Client: The target is the UPF0248 protein Ferp_1096 from Archaeoglobales: MRKYSLRDLINKVIWHPELDRKKLEIRFIDRPEGVSAIRGDEIEEVGHKFVFAHVPIPYHRIVEVRYDGKVIWRKGEKVDLSRI

The starting antibody Fv, numbered sequentially along each chain, is: VH: DVQLQESGPSLVKPSQTLSLTCSVTGDSISSGAWSWIRKFPGNRLEYMGFVFVEGTTYYNPSLKSRISITRDTSKNQYYLDLNSVTTEDTATYYCANLQNFYWGQGTLVTVSA VL: DIVLTQSPATLSVTPGNSVSLSCRASQSVSTYLHWYQQKSHESPRLLIKYASTLESGIPSRFSGSGSGTDFTLSINSVETEDFGMYFCQQNKGSLQTFGGGTKLEIK

Backbone model:
């Protein structure tokens, strides 16, 4: 059984034929103001170390991922691809 | 440094199954979407489908009854099987990861009696 | 299916002149539209990603513009090494599609 990464979860939403990237929301620590969010349709590239939108977002700064308003991952949890 | 390399026969007879292998180095195929694309004579490109995390596949509806994309993560390889080929399947076949814009070198497969 | 229509099919140009290549999508692809060059016997070479972002290592004479359904690849002062096929590709949905291509040839 393979363990999945946060990159795998984000890529599933972006590429899966039954999912809509516009419903993806990535919440991340944004200096100095705490937490910011981007939607999946703002993502340009899901790299090995960063999610790229207007700025690079390191995976370690991502605290929560939501799909269609529902939390599908929080920092500290194992990634579970079956939840989406 | 990511490299993709297609391998397989260059000649296949009509009604047979076209089978190709993509060998990947520099990245794991268990992450991301790994695709097959073909270029026909006349330079038309057709996206064939991908295999994805969990082994989930997506196939171009035009090929759905004939195509199978599988993988072996222990070998870091993924495969194309295209059944019941005709001369219209003659094309250059590419493996690719279009999320990160990686392309293989391409392999010409001719379907001829 | 999102159909990408490229025009013109063939474009003859004298080196030193500038050209524009069109790609039109049958429905909005937002900015998920990418441009490739493909020379004979080579793999596609990414030029522009996400409509307007120049790929690293690509000469600045290449540029892209547009969003939604209408996209343009511009080549300023065409060089002889620029001739070949040019394709647009969209990846908004799982079924990715390519345009029919524009052949750029030396006049």
């Amino acid at each position: 059984m393979r363990k999945y990464s946060l990159r795998d979860l984000i890529n599933k939403v972006i590429w899966h034929p039954e999912l809509d990237r516009k419903k993806l929301e990535i919440r991340f620590i944004d200096r100095p103001e705490g937490v910011s969010a981007i939607r999946g349709d703002e993502i340009e590239e899901v790299g090995h170390k960063f999610v790229f939108a207007h700025v690079p977002i390191p995976y370690h700064r991502i605290v929560e991922v939501r799909y269609d308003g529902k939390v599908i991952w929080r920092k500290g949890e194992k990634v579970d691809l079956s939840r989406i | 440094d990511v490299q993709l390399q297609e391998s397989g026969p260059s000649l296949v007879k009509p009604s047979q199954t076209l089978s190709l292998t993509c060998s990947v180095t520099g990245d794991s195929i268990s992450s991301g979407a790994w695709s097959w694309i073909r270029k026909f004579p006349g330079n038309r490109l057709e996206y064939m489908g991908f295999v994805f995390v969990e082994g989930t596949t997506y196939y171009n509806p035009s090929l759905k009854s004939r195509i199978s994309i599988t993988r072996d993560t222990s070998k870091n390889q993924y495969y194309l099987d295209l059944n019941s080929v005709t001369t219209e399947d003659t094309a250059t076949y590419y493996c690719a990861n279009l999320q990160n814009f990686y392309w293989g070198q391409g392999t010409l497969v001719t379907v001829s009696a | 299916d999102i159909v990408l229509t490229q025009s013109p099919a063939t474009l003859s140009v004298t080196p030193g002149n500038s050209v524009s290549l069109s790609c039109r999508a049958s429905q909005s692809v937002s900015t998920y539209l990418h441009w490739y060059q493909q020379k004979s016997h080579e793999s596609p070479r990414l030029l522009i990603k996400y409509a307007s972002t120049l790929e690293s290592g690509i000469p600045s004479r290449f540029s892209g513009s547009g969003s939604g359904t209408d996209f343009t690849l511009s080549i300023n002062s065409v060089e002889t090494e620029d001739f070949g096929m040019y394709f647009c590709q969209q990846n908004k949905g799982s079924l990715q599609t390519f345009g029919g291509g524009t052949k750029l040839e030396i006049k």

Consultant: Every structure and outcome here comes from computational prediction, and none from measurement.

Client: For the first trial, if the binder carried H:Glu54Phe, would its predicted binding get stronger?

Consultant: No, it is predicted to weaken. H:Glu54, in CDR-H2, forms a salt bridge with the target's Lys12 and rests against Leu81. (H: and L: mark the binder's heavy and light chains; unprefixed residues are the target's.) Phenylalanine offers lysine no polar partner, which may be why the variant has no reliable pose.

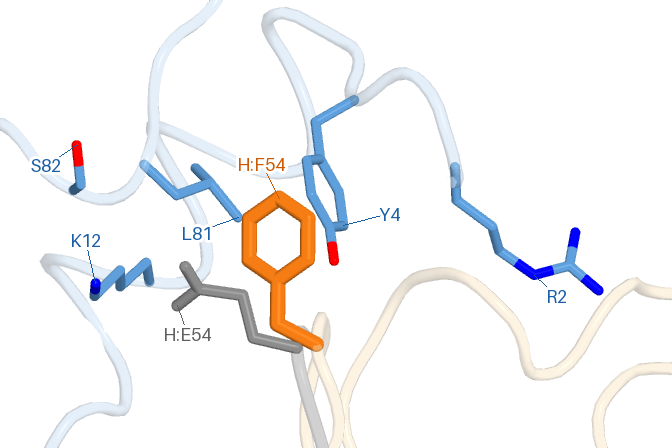
H:Glu54Phe overlaid on the earlier pose near Lys12 and Leu81, with the old side chain gray, the new one orange and target residues blue. Each close-up shows one of several predicted models, with close polar atoms joined by dashes; the text goes by what most predictions agree on, which may be fewer bonds.

Client: Is H:Glu54Ser tolerated without loss of predicted affinity?

Consultant: No, predicted affinity drops, and the binder's placement is uncertain. Serine is polar but probably too short to reach Lys12 or Leu81.

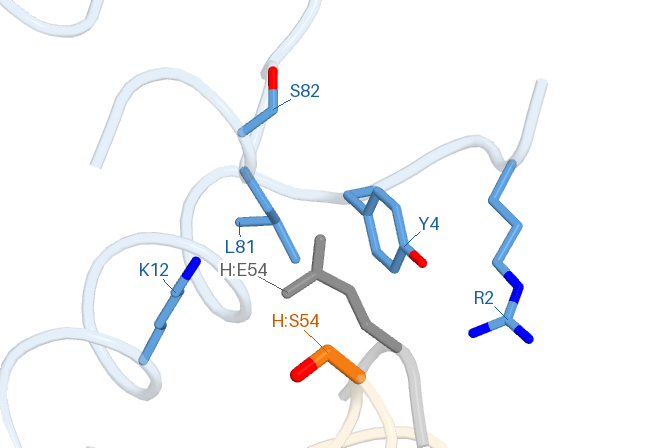
H:Glu54Ser near Lys12 and Leu81.

Client: Is it correct to say that L:Tyr32Leu outperforms the starting design?

Consultant: No, it is predicted to underperform, with no dependable pose. L:Tyr32, in CDR-L1, lies against Arg21 and Asp41, hydrogen bonding to Arg21 and the Asp41 backbone. Leucine lacks both the flat ring and the hydroxyl, a likely reason.

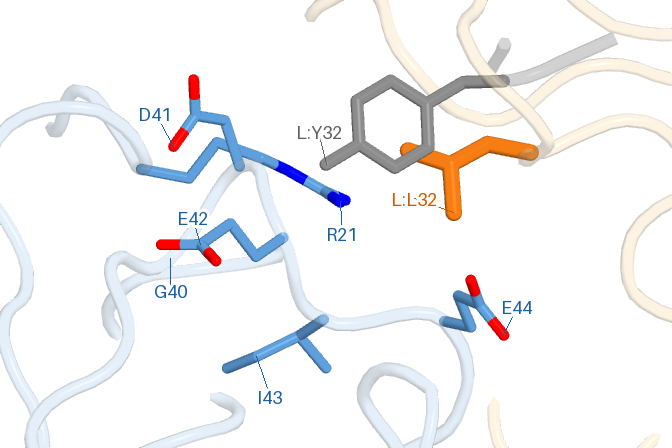
L:Tyr32Leu near Arg21 and Asp41.

Client: I'm curious whether H:Glu54Gln leaves the target bound more firmly.

Consultant: No, about as firmly in the prediction, so glutamate stays. Glutamine hydrogen bonds to Lys12 and still meets Leu81. Elsewhere, H:Thr56 gains contact with His16 while L:Gln96 leaves Trp15. Reach and a polar tip seem to matter more here than charge.

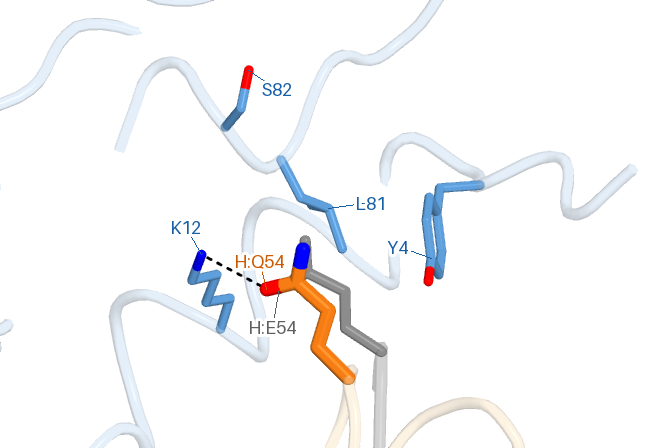
H:Glu54Gln near Lys12 and Leu81.

Client: Would H:Phe52Pro strengthen binding?

Consultant: No, binding is expected to weaken, and no convincing pose emerges. H:Phe52, in CDR-H2, sits against Asn11, Lys12 and Trp15 on a target helix. Proline probably cannot cover that surface and may distort the loop.

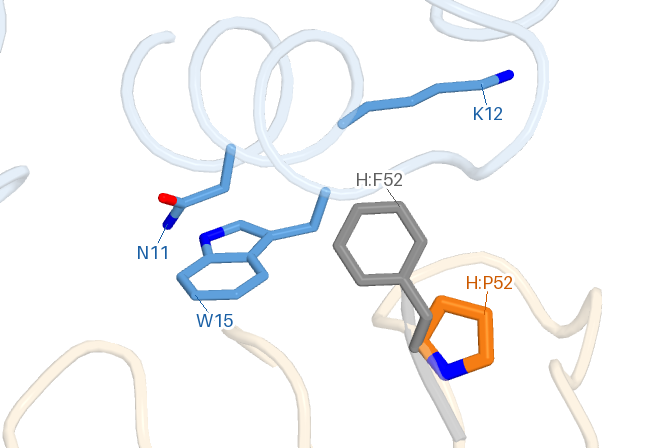
H:Phe52Pro overlaid on the earlier pose near Asn11, Lys12 and Trp15.

Client: Can the binder take H:Gln99Ser without losing affinity?

Consultant: No, modelled affinity falls, and the pose is unresolved. H:Gln99, in CDR-H3, hydrogen bonds to Asn11 and leans on Trp15. Serine likely falls short of both.

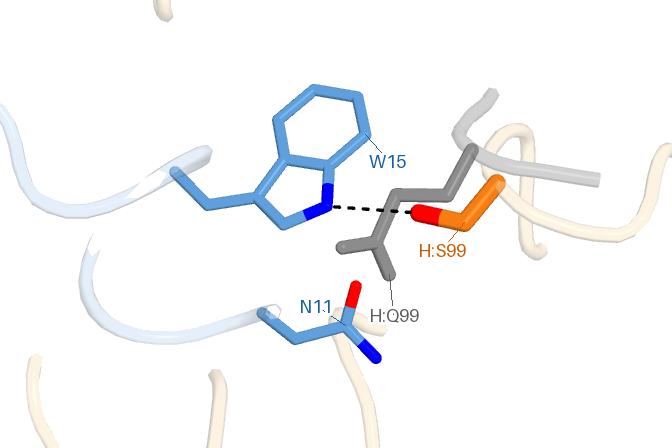
H:Gln99Ser near Asn11 and Trp15.

Client: Is it fair to say that H:Tyr102Arg beats the starting design?

Consultant: No, it is predicted to do worse and cannot be placed reliably. H:Tyr102, in CDR-H3, only grazes His48, so its target contacts don't explain the loss.

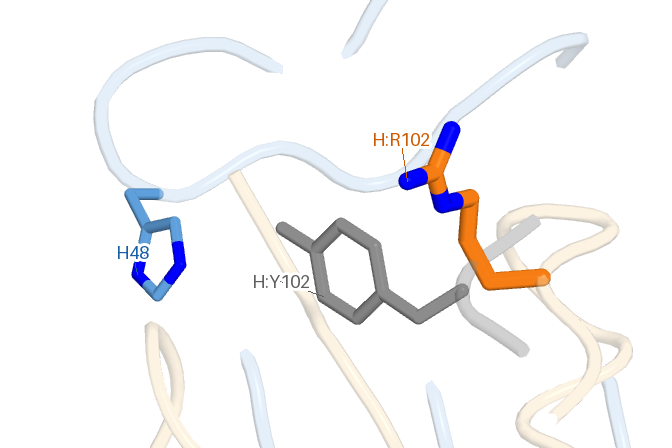
H:Tyr102Arg near His48.

Client: I'd like to know whether H:Asn100Gln holds the target more firmly.

Consultant: Yes, more firmly in the prediction, and it becomes the best design so far. In CDR-H3, H:Asn100 only brushes Arg7, Glu45 and Val46. Glutamine's extra methylene apparently lets it reach the Val46 backbone for a hydrogen bond. The gain comes despite L:Gln96 losing contact with Trp15.

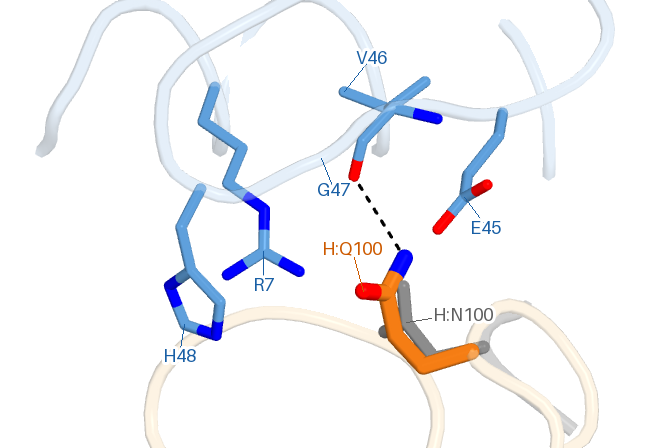
H:Asn100Gln near Arg7, Glu45 and Val46.

Client: If that design also carried H:Gln99Asp, would binding get stronger?

Consultant: No, it is predicted to weaken sharply, with no trustworthy pose. In the best design so far, H:Gln99 rests on Trp15. Aspartate is short, like serine, and may also be costly to strip of water beside that ring.

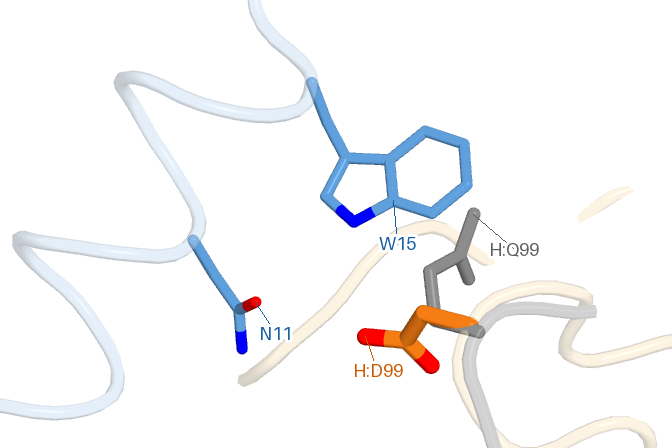
H:Gln99Asp near Asn11 and Trp15.

Client: Is H:Phe52Tyr tolerated?

Consultant: No, much of the predicted affinity is lost, and the pose becomes uncertain. H:Phe52 now contacts His16 as well as Asn11, Lys12 and Trp15. Tyrosine adds only a hydroxyl, so the site may lack room or a partner for it.

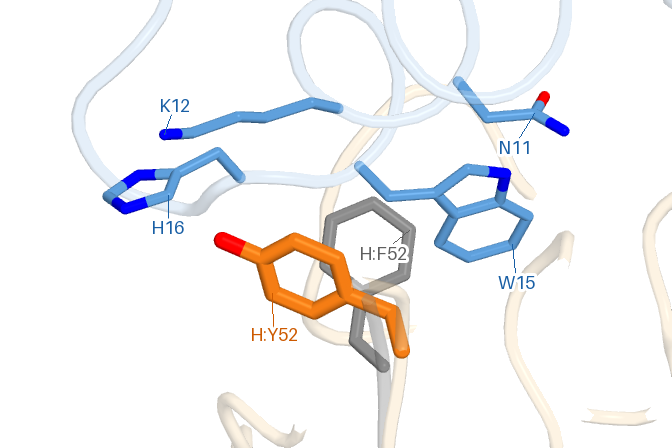
H:Phe52Tyr near Asn11, Lys12, Trp15 and His16.

Client: Does L:Thr31Lys outperform the best design so far?

Consultant: Yes, it is predicted to bind better and is carried forward. L:Thr31, in CDR-L1, has no lasting target contact. Lysine lies along Glu44, forms a salt bridge with it and hydrogen bonds to the Glu42 backbone. H:Gln100 also gains a hydrogen bond to Glu45. A long, positive side chain seems well suited to this acidic stretch.

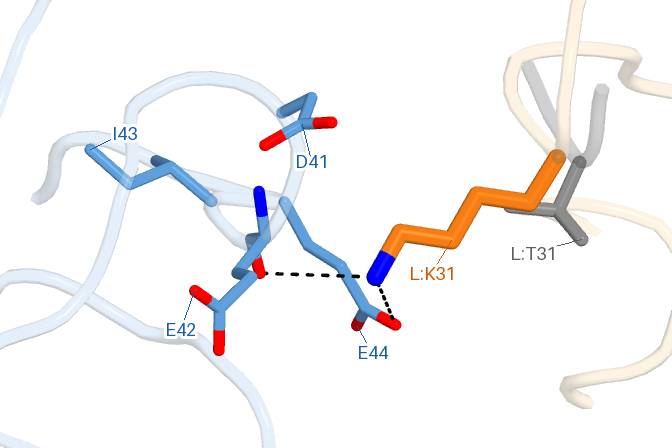
L:Thr31Lys near Glu42 and Glu44.

Client: I wonder whether H:Gly32Thr gives a firmer hold.

Consultant: No, the modelled hold is far weaker. Both glycine and threonine only skim Asn11 from CDR-H1. H:Asp27 gains a salt bridge with Arg7, but H:Gln100 loses its bond to Glu45. Adding a side chain may disturb the local fit, though the contacts hardly explain so large a drop.

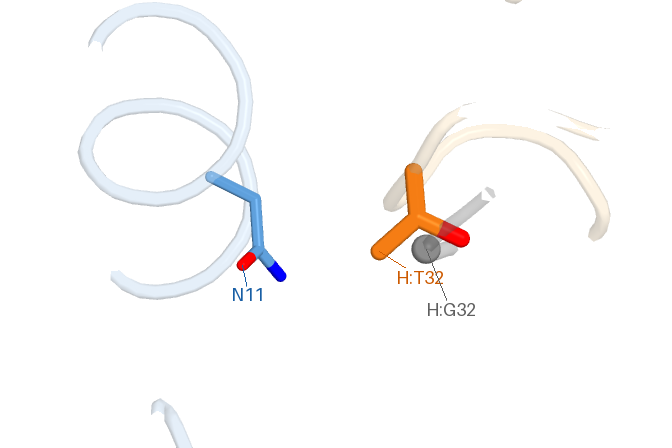
H:Gly32Thr near Asn11.

Client: Would binding get stronger with L:Tyr32Asp?

Consultant: No, it is expected to weaken greatly, and no credible pose is found. At this stage L:Tyr32 lies against Arg21 and hydrogen bonds to it and to the backbones of Asp41 and Ile43. Aspartate could pair with arginine in principle, but it lacks the ring's reach and may be repelled by the acidic residues nearby.

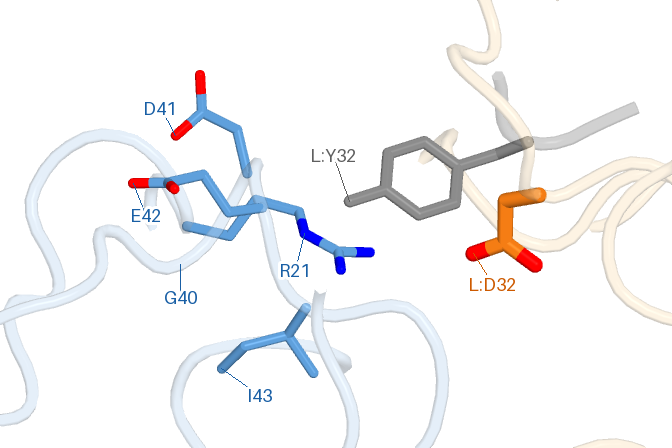
L:Tyr32Asp near Arg21, Asp41 and Ile43.

Client: Does affinity survive L:Ser94Asn intact?

Consultant: No, predicted affinity declines. L:Ser94, in CDR-L3, hydrogen bonds to the Trp15 backbone and touches Pro17. Asparagine keeps the Pro17 contact but loses the bond, suggesting that the small hydroxyl has the better geometry.

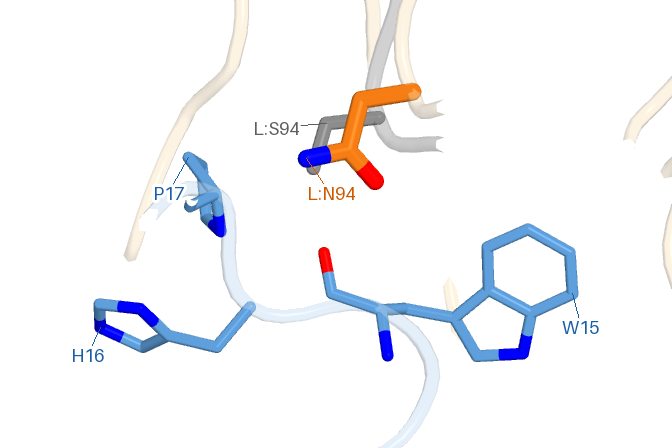
L:Ser94Asn near Trp15 and Pro17.

Client: Is it correct that L:Tyr32Arg beats the best design so far?

Consultant: No, it is predicted to fall far behind, without a settled pose. Arginine would bring positive charge beside Arg21 and may not reproduce tyrosine's bonds to the Asp41 and Ile43 backbones. Since leucine and aspartate also lose, the ring and hydroxyl together seem to be what fits.

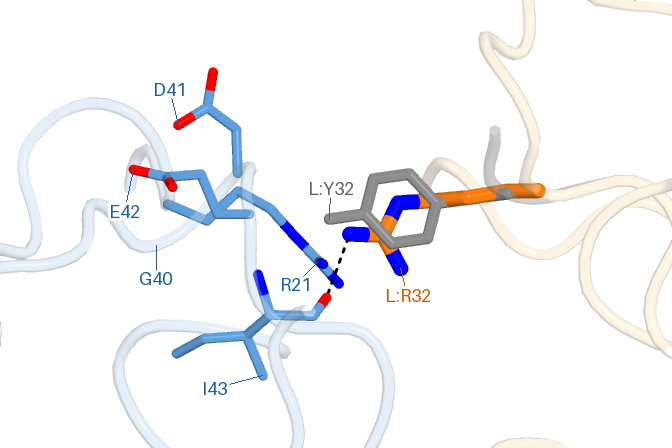
L:Tyr32Arg near Arg21, Asp41 and Ile43.

Client: I'm curious whether H:Ala33Ile leaves the target more firmly bound.

Consultant: Yes, far more firmly in the prediction, making this the best design so far. H:Ala33, in CDR-H1, makes no consistent target contact, whereas isoleucine nestles against Asn11 and Trp15. Its branched, nonpolar side chain probably fills a gap beside the tryptophan ring.

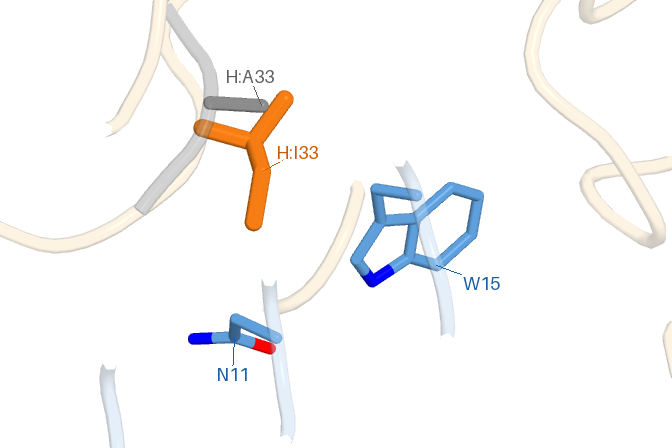
H:Ala33Ile near Asn11 and Trp15.

Client: If this design carried H:Phe52Pro, would binding strengthen?

Consultant: No, predicted binding weakens greatly. Phenylalanine contacts Lys12, Trp15 and His16, while proline keeps no stable contact. H:Ser31 trades its hydrogen bond to Asp8 for one to Arg7, H:Ile33 leaves Asn11, and H:Val53 leaves Leu81. New hydrogen bonds from H:Gln99 to Asn11 and from the L:Lys92 backbone to Arg21 apparently cannot replace the lost packing.

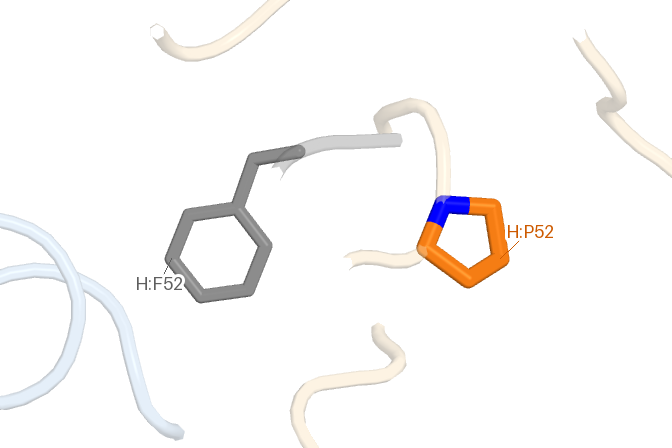
H:Phe52Pro with the old binder overlaid on the new pose, where no target residue is near enough to be drawn.

Client: Is H:Gly32Tyr tolerated without loss of affinity?

Consultant: No, computed affinity drops steeply. Glycine only grazes Arg7 and Asn11, while tyrosine presses against Arg7 and His48 and hydrogen bonds to both. However, H:Ile33 loses Asn11, H:Phe50 loses Trp15, and H:Gln100 loses a hydrogen bond it has by now made with Arg7. As with threonine, added bulk seems to cost the neighbors their fit.

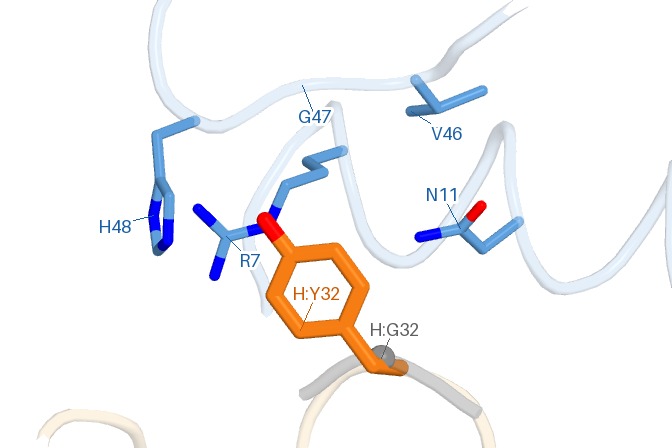
H:Gly32Tyr near Arg7, Asn11 and His48.

Client: Which design is best overall?

Consultant: The one combining H:Asn100Gln, L:Thr31Lys and H:Ala33Ile. It has a confidently modelled interface and is predicted to bind far better than the start.

Its sequence is: VH: DVQLQESGPSLVKPSQTLSLTCSVTGDSISSGIWSWIRKFPGNRLEYMGFVFVEGTTYYNPSLKSRISITRDTSKNQYYLDLNSVTTEDTATYYCANLQQFYWGQGTLVTVSA VL: DIVLTQSPATLSVTPGNSVSLSCRASQSVSKYLHWYQQKSHESPRLLIKYASTLESGIPSRFSGSGSGTDFTLSINSVETEDFGMYFCQQNKGSLQTFGGGTKLEIK

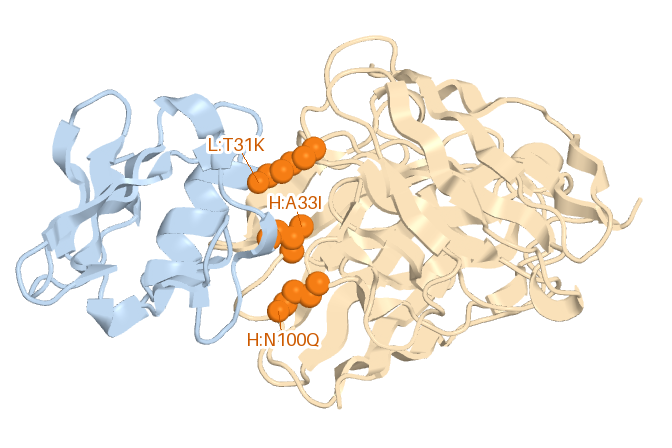
The final complex, with the target pale blue, the binder pale orange and the mutated side chains as orange spheres.

Client: What does this target want from a binder?

Consultant: The predictions favor close packing around the helix bearing Asn11, Lys12 and Trp15. That means a branched, nonpolar side chain at H:33, phenylalanine at H:52 and glutamine at H:99, with H:Phe50 and L:Asn91 also against Trp15. Lys12 suits a long polar partner at H:54, either glutamate or glutamine, and the Trp15 backbone suits serine at L:94.

Along the acidic stretch from Asp41 to Glu45, they favor lysine at L:31 for Glu44, tyrosine at L:32 to link Arg21 with the target backbone, and glutamine at H:100, which finally bonds to Arg7 and Glu45. Each retained mutation lengthens a side chain that had little or no target contact.

They disfavor shortening H:54 or H:99, putting phenylalanine at H:54 or proline or tyrosine at H:52, and replacing L:Tyr32, L:Ser94 or H:Tyr102 with the residues tried. H:Gly32 is best left small, since even new hydrogen bonds there come with weaker predicted binding.